# Fitting a minibinder to a Pseudomonas Cro/CI family regulator

The target, a Cro/CI family transcriptional regulator or one domain of it: MTYDEALKHFRTGRAIGDALRVTGSRVSQCRTAGGFSYPMQCVLEKESGGALVARREDDPAQALNDTAA

The starting minibinder, 79 residues long: SLEGALEDIKTIAEAVELEAKKLGVPVPAALRFFGRKVADFLRRVKEKPMSDQQMSSVGASMYEQALDFIAREHRRLIQ

The two are predicted to dock like this:
């Protein structure tokens, strides 16, 4: 899922942070980085009951590698 | 980055604890299993540098394995 998809589901950065058990500051860092890591997305997928889907291509590390290739 | 991967691992540990609690699996057993995976990750990083993508994939695998462990323990407890 993208950051915007997670925000649409959870409504606020605080709610995303509660789902991940991280601070709002950490959620803001993920937004600035271009999204959540694939492991973070797996946690969010489970917390959303499957409404959000973890995708490797949405991981900013994966997107950076794809661009570099 | 390694720093980012360690933050992911911390978040995954919290998620593992939550899942164990939800299913009535003893939290110490779930965290011990996950702790062995963390130790393996740190050893692999010391042996060979890993890209951010490689660390991300390993972190996801650690979470999936911990969830599988919890599901197996839950199944044993309800039999």
């Amino acid at each position: 899922m993208t950051y915007d998809e997670a925000l649409k589901h959870f409504r606020t950065g605080r709610a995303i942070g509660d789902a991940l058990r991280v601070t709002g500051s950490r959620v803001s860092q993920c937004r600035t980085a271009g999204g959540f890591s694939y492991p973070m997305q797996c946690v969010l997928e489970k917390e959303s009951g499957g409404a959000l889907v973890a995708r490797r291509e949405d991981d900013p590390a994966q997107a950076l590698n794809d661009t570099a290739a | 980055s390694l720093e980012g991967a360690l933050e992911d691992i911390k978040t995954i540990a919290e998620a593992v604890e939550l899942e164990a609690k939800k299913l009535g699996v003893p939290v110490p057993a779930a965290l011990r299993f996950f702790g062995r995976k963390v130790a393996d990750f740190l050893r692999r990083v010391k042996e060979k540098p890993m890209s951010d993508q490689q660390m991300s994939s390993v972190g996801a695998s650690m979470y999936e394995q911990a969830l599988d462990f919890i599901a197996r323990e839950h199944r044993r407890l309800i039999q």

The target site has a largely nonpolar middle, formed by L20, V22, Y38, P39, M40, C42 and V43. Around it lie polar and charged residues, including R21, S37, K46, E47, R56, D59 and Q62. The binder meets this surface with helices 1 and 3.

All structures and outcomes here are computed, not measured. Each variant is ranked against the baseline, the best design so far. Mutations are always in the binder, and the partners they touch are in the target.

## Helix 1 and its neighbors across the site

In helix 1, A15 rests on target V43, and E19 forms a salt bridge with target K46. Is predicted binding worse or better with A15->L and E19->W?

Prediction: Worse. No reliable pose emerges, and the baseline stays. Added bulk or the loss of the acid could be responsible.

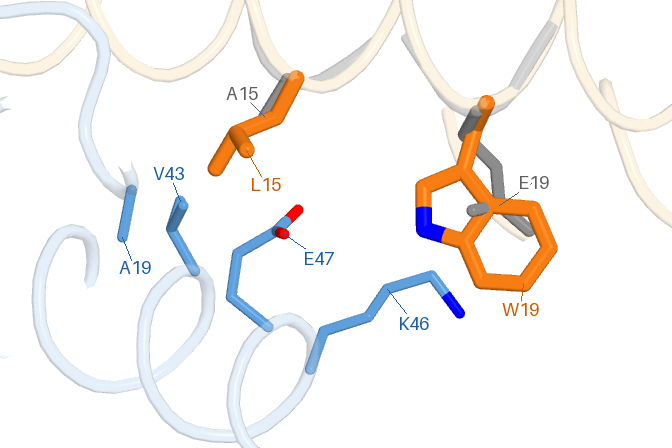
A15->L and E19->W on the earlier pose, with old side chains gray, new ones orange, and target A19, V43, K46 and E47 blue. The close-ups each come from a single predicted structure, whose polar contacts are dashed; the text counts only contacts that most of the models share.

Binder I12 lies against target P39. What does I12->L do to modelled binding?

Prediction: It strengthens binding, and this becomes the baseline. L12 touches both P39 and M40 of the target, while binder D8 gains a salt bridge to target R26. Leucine branches farther from the backbone, which may suit this nonpolar patch.

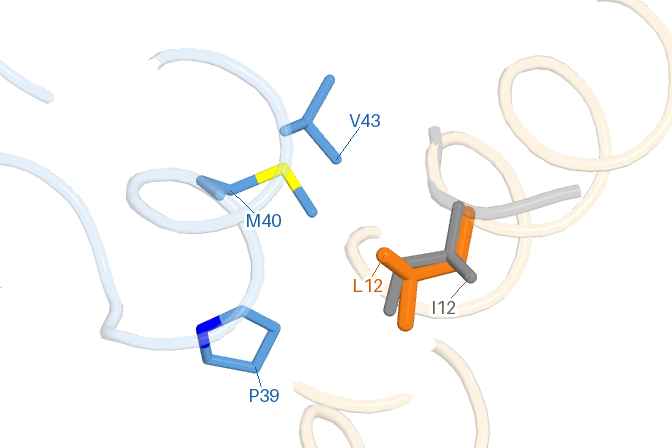
I12->L beside target P39, M40 and V43.

Binder A15 touches target V43, and S57 in helix 3 hydrogen-bonds to target R56. Does the variant with A15->T and S57->D enhance predicted binding?

Prediction: Yes, and both mutations carry forward. T15 only grazes V43, while D57 forms a salt bridge with R56. Binder T11 also gains contact with V43 and a hydrogen bond to the target L20 backbone. Either mutation could account for the gain.

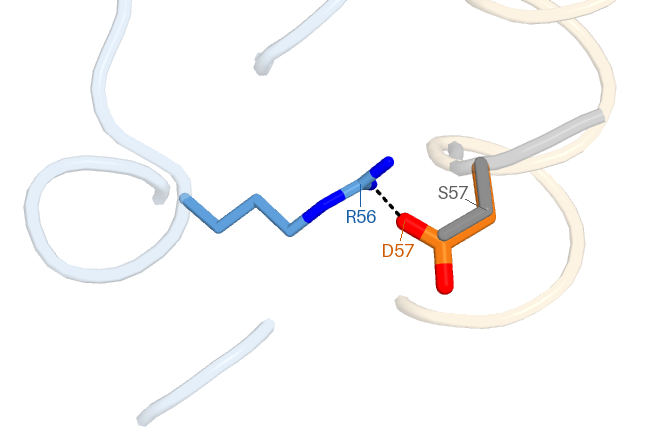
S57->D beside target R56.

L18 in helix 1 leans on target R21. Is computed binding worse or better with L18->R?

Prediction: Worse, so leucine stays. R18 forms a salt bridge with target E47 but sits close to the positive R21, and that repulsion may outweigh the new pairing. Elsewhere, binder T11 loses target V43, while binder E7 pairs with target R26.

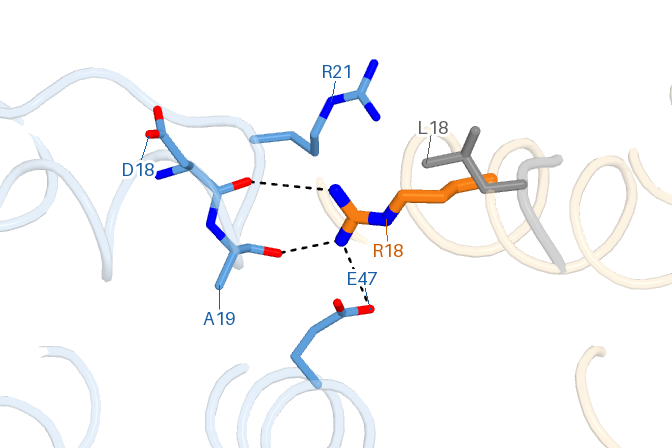
L18->R among target D18, A19, R21 and E47.

## Where helices 1 and 3 cover the nonpolar patch

Binder T11 touches target L20, M40 and V43 and hydrogen-bonds to the L20 backbone. E14 rests on target R21, and T15 grazes V43. S56 hydrogen-bonds to target D59 and the Y38 backbone. What do T11->I, E14->S, T15->M and S56->A do to predicted binding?

Prediction: They strengthen it, and all four enter the baseline. I11 meets target V22 and M40, M15 reaches R21 and V43, and A56 sits on P39, while S14 has no steady partner. Nonpolar packing may more than repay the lost hydrogen bonds, though no single mutation can take the credit.

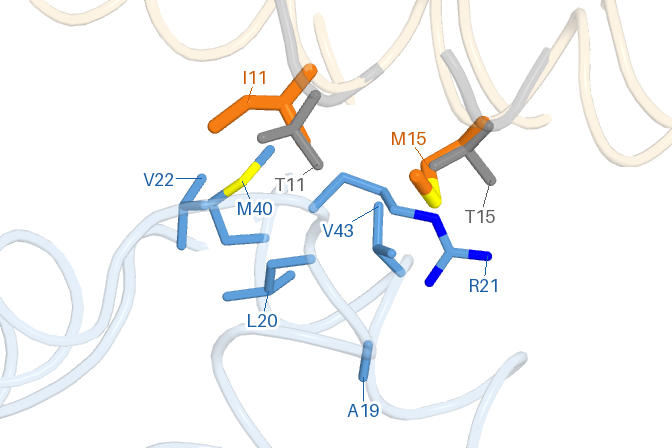
T11->I and T15->M with target L20, R21, V22, M40 and V43.

L67 in helix 3 lies along target K46. Does the L67->E variant enhance modelled binding?

Prediction: No, it greatly reduces binding, leaving no dependable pose. An acid beside lysine looks attractive, but lysine also has a long hydrocarbon stem, which the retained leucine probably covers better.

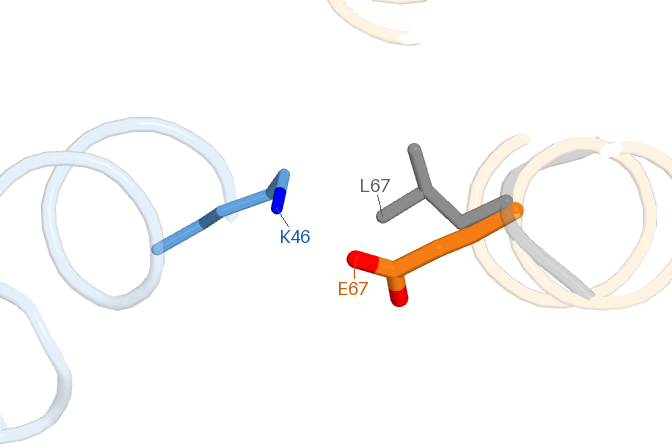
L67->E on the earlier pose, beside target K46.

Binder M15 touches target R21 and V43, while E64 in helix 3 has no steady partner. Is predicted binding worse or better with M15->A and E64->H?

Prediction: Better, and both join the baseline. A15 keeps the V43 contact, and H64 meets target C42. Binder S14 now touches R21 and D8 touches target P39, though D8 and L12 lose target M40. The added contact at 64, a closer fit around alanine, or both may help.

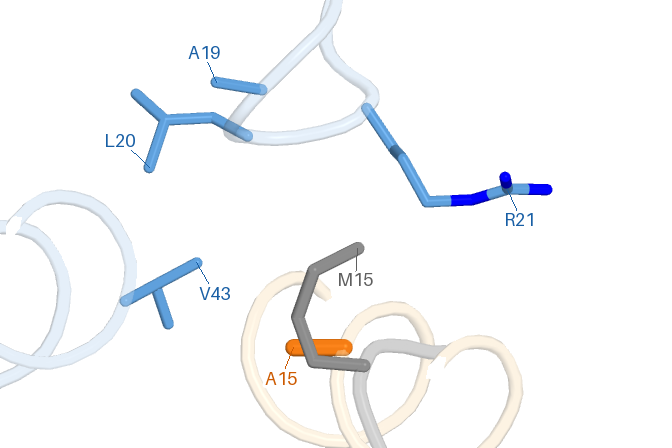
M15->A with target A19, L20, R21 and V43.

Binder I11 now nestles among target L20, V22 and M40. E19 and K22 form salt bridges with target K46 and E47 respectively, and A60 touches target Y38. What do I11->F, E19->G, K22->R and A60->L do to computed binding?

Prediction: They weaken it sharply and are dropped. F11 adds target P39 and V43 to its contacts, but the pose shifts, and G19, R22 and L60 have no steady partners. Larger side chains may push the helices out of register.

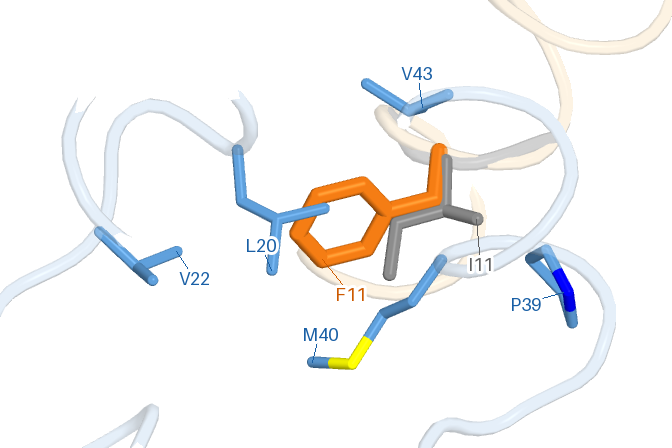
I11->F with target L20, V22, P39, M40 and V43, the old binder overlaid on the new pose.

## The polar rim and the packing beside it

Binder D57 forms a salt bridge with target R56. Does the D57->L variant enhance predicted binding?

Prediction: No, binding is essentially unaltered, and D57 stays. L57 lies against target Y38 and R56, so nonpolar contact seems able to stand in for the charge pair.

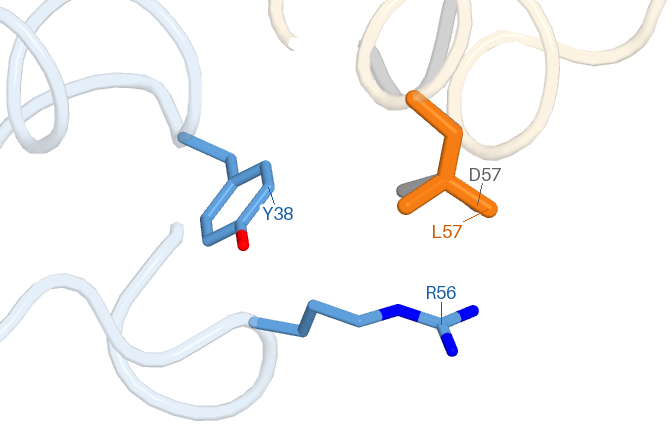
D57->L beside target Y38 and R56.

Binder D8 hydrogen-bonds to target S37 and, like L12, touches target P39. I11 sits on target L20, V22 and M40, and E19 pairs with target K46. Is modelled binding worse or better with D8->L, I11->D, L12->M and E19->D?

Prediction: Far worse, with no trustworthy pose, so none is kept. Placing a charge on the nonpolar patch and removing the hydrogen bond to S37 are both plausible causes.

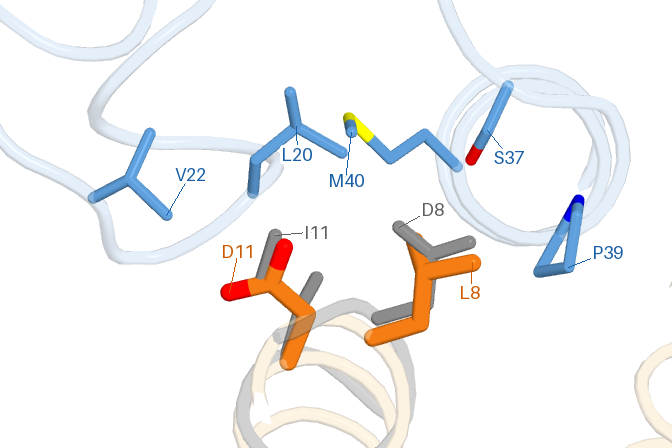
D8->L and I11->D on the earlier pose, with target L20, V22, S37, P39 and M40.

Binder S14 touches target R21, and H64 touches target C42. What do S14->M and H64->N do to predicted binding?

Prediction: They weaken it greatly, and the baseline stands. The binder adopts a different pose, with M14 on target V43 and N64 lacking a steady partner. Methionine may favor a competing arrangement, or losing histidine may loosen helix 3.

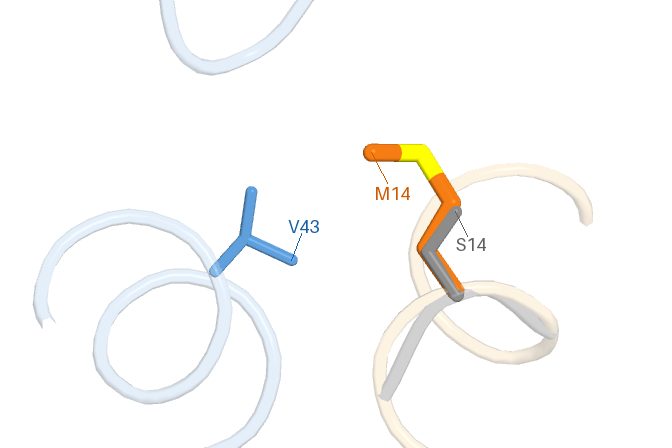
S14->M with target V43, the old binder overlaid on the new pose.

R44 in binder helix 2 makes no lasting target contact, while D57 pairs with target R56. Does the variant with R44->K and D57->E enhance computed binding?

Prediction: No, binding is about the same, and neither is adopted. K44 also lacks a partner. E57 rests against R56 and keeps the salt bridge, suggesting room for either length of acid.

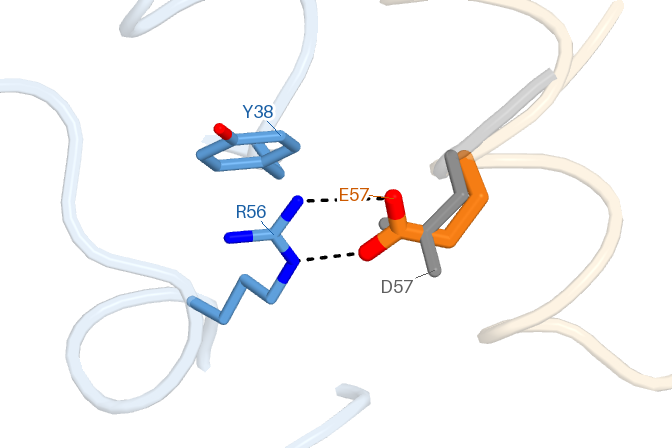
D57->E beside target Y38 and R56.

Binder I11 contacts target L20, V22 and M40, and E19 pairs with target K46. Is predicted binding worse or better with I11->V and E19->Q?

Prediction: Neither; it is roughly unchanged, and the baseline stays. V11 keeps L20 and M40 but loses V22, and Q19 only brushes K46. A smaller branched side chain apparently suffices, and the salt bridge seems dispensable in this setting.

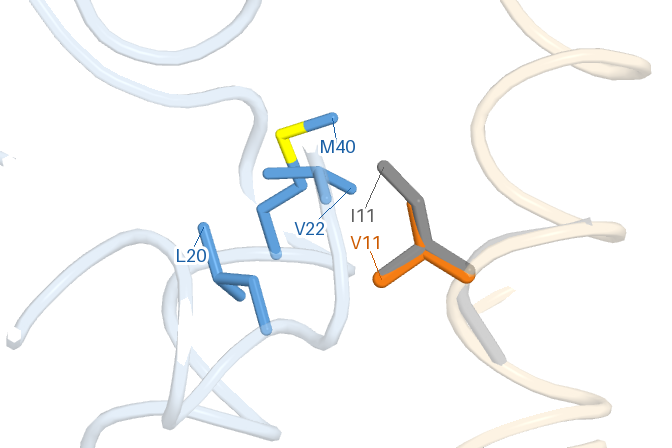
I11->V with target L20, V22 and M40.

Alongside those same contacts of I11 and E19, binder A56 touches target P39, and Y63 covers target C42 and V43. What do I11->L, E19->D, A56->M and Y63->E do to modelled binding?

Prediction: They weaken it severely and are discarded. No reliable pose forms. Replacing an aromatic ring with a charge over nonpolar surface is one suspect, and crowding at 56 is another.

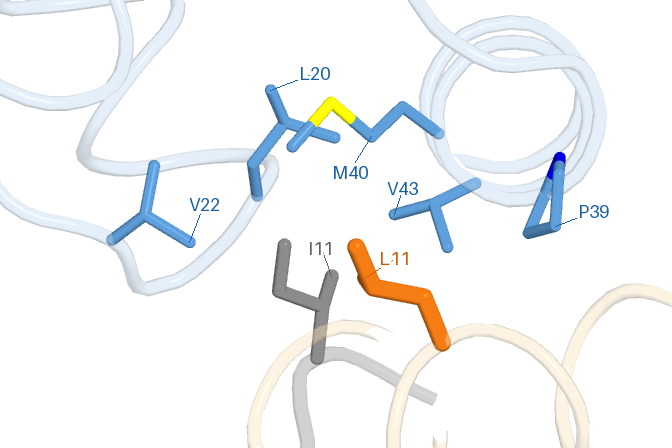
I11->L with target L20, V22, P39, M40 and V43.

Binder S14 rests on target R21, and K22 forms a salt bridge with target E47. Does the variant with S14->D and K22->N enhance predicted binding?

Prediction: No, binding holds about level, so the baseline remains. D14 touches R21 without forming a salt bridge, and N22 loses E47. Binder E7 gains a salt bridge to target R26, which may compensate, or these rim pairings may simply matter little.

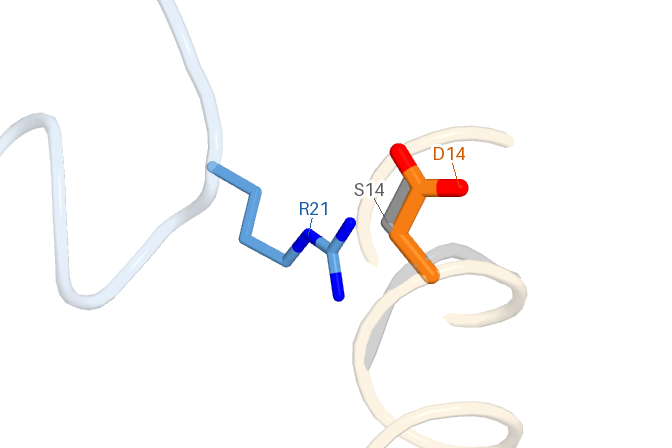
S14->D beside target R21.

## Helix 2 and the binding face of helices 1 and 3

K37 in binder helix 2 has no steady contact with the target. Is computed binding worse or better with K37->L?

Prediction: Neither, and K37 stays. Leucine finds no partner either, which probably explains the result. The salt bridge from binder E7 to target R26 appears again without evident benefit.

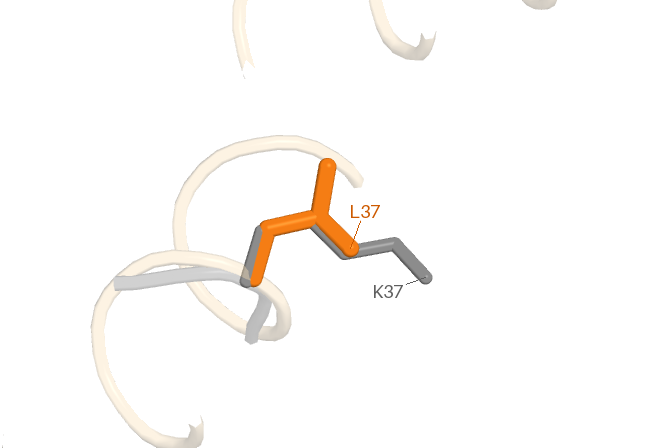
K37->L, with no target residue near enough to draw.

Binder D8 hydrogen-bonds to target S37 and touches P39, while E19 pairs with target K46. What do D8->E and E19->H do to predicted binding?

Prediction: They weaken it greatly and are not kept. E8 holds the hydrogen bond but loses P39, H19 scarcely reaches K46, and binder I11 loses target M40. Since the variant with V11 and Q19 tolerates losing the salt bridge, the longer acid at 8 may be disturbing the packing, although histidine could contribute.

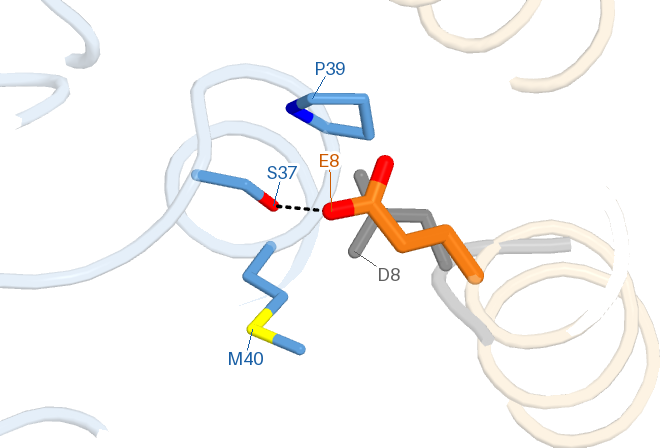
D8->E with target S37, P39 and M40.

Binder I11 sits among target L20, V22 and M40, and L67 lies along target K46. Does the variant with I11->P and L67->F enhance modelled binding?

Prediction: No, it reduces binding drastically, and the baseline holds. There is no dependable pose to inspect. Proline lacks the backbone NH that a helix uses for hydrogen bonding and may distort helix 1, while phenylalanine may fit poorly at 67.

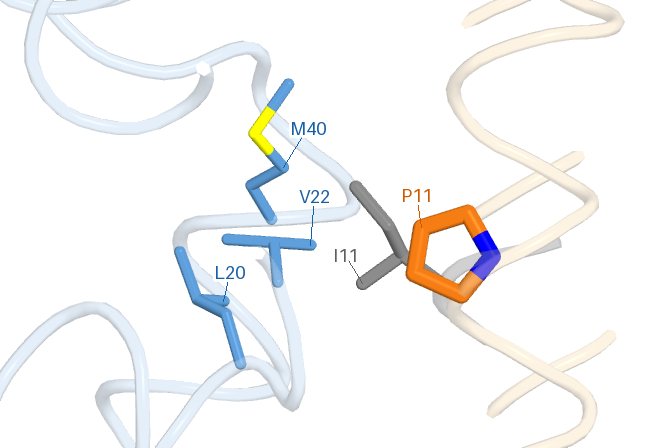
I11->P on the earlier pose, with target L20, V22 and M40.

Binder L12 and A56 both touch target P39, G59 just grazes it, and E19 pairs with target K46. Is predicted binding worse or better with L12->W, E19->Q, A56->Y and G59->F?

Prediction: Far worse, with no credible pose, and none carries forward. Three large aromatic side chains probably overfill the space around P39. Q19, tolerated alongside V11, is a less likely cause.

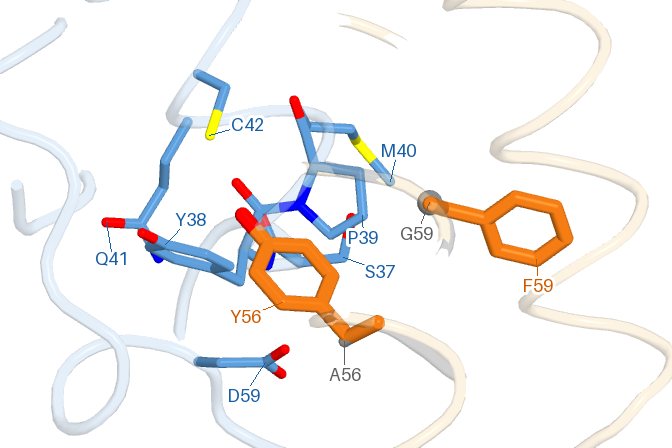
A56->Y and G59->F on the earlier pose, with target residues including Y38, P39, C42 and D59.

## The whole interface

The best design is the baseline established by M15->A and E64->H, and its predicted binding is far better than that of the start. It carries T11->I, I12->L, E14->S, S56->A, S57->D and E64->H, with position 15 back at alanine, and its interface is modelled with confidence.

Its sequence: SLEGALEDIKILASAVELEAKKLGVPVPAALRFFGRKVADFLRRVKEKPMSDQQMADVGASMYHQALDFIAREHRRLIQ

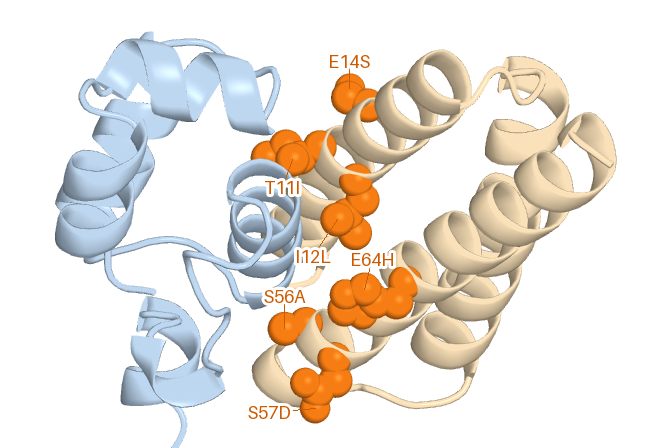
The final complex, with the target pale blue, the binder pale orange, and side chains that differ from the start as orange spheres.

The predictions favor close nonpolar packing across the middle of the site. On binder helix 1, that means isoleucine or valine at 11 against target L20 and M40, leucine at 12 against P39, and alanine at 15 against V43. On helix 3, the best design places A56 on target P39, A60 on Y38, Y63 and H64 on C42, and L67 along K46. Among these, only the leucines at 12 and 67 are supported by single mutations; the rest are inferred from combinations.

At the rim, the predictions favor keeping binder D8, whose short side chain hydrogen-bonds to target S37 while touching P39. Other positions are more forgiving. Binder position 57 accepts aspartate, glutamate or leucine beside target R56, position 14 accepts serine or aspartate, and the salt bridges from 19 and 22 can each be lost in a variant that ranks about the same.

The predictions argue against an acid at binder position 67 and against arginine at 18, beside target R21. With less certainty, they also discourage charges at 11 or 63, proline within helix 1, and bulky replacements for the small residues at 56, 59 and 60, where the binder closes around target Y38 and P39.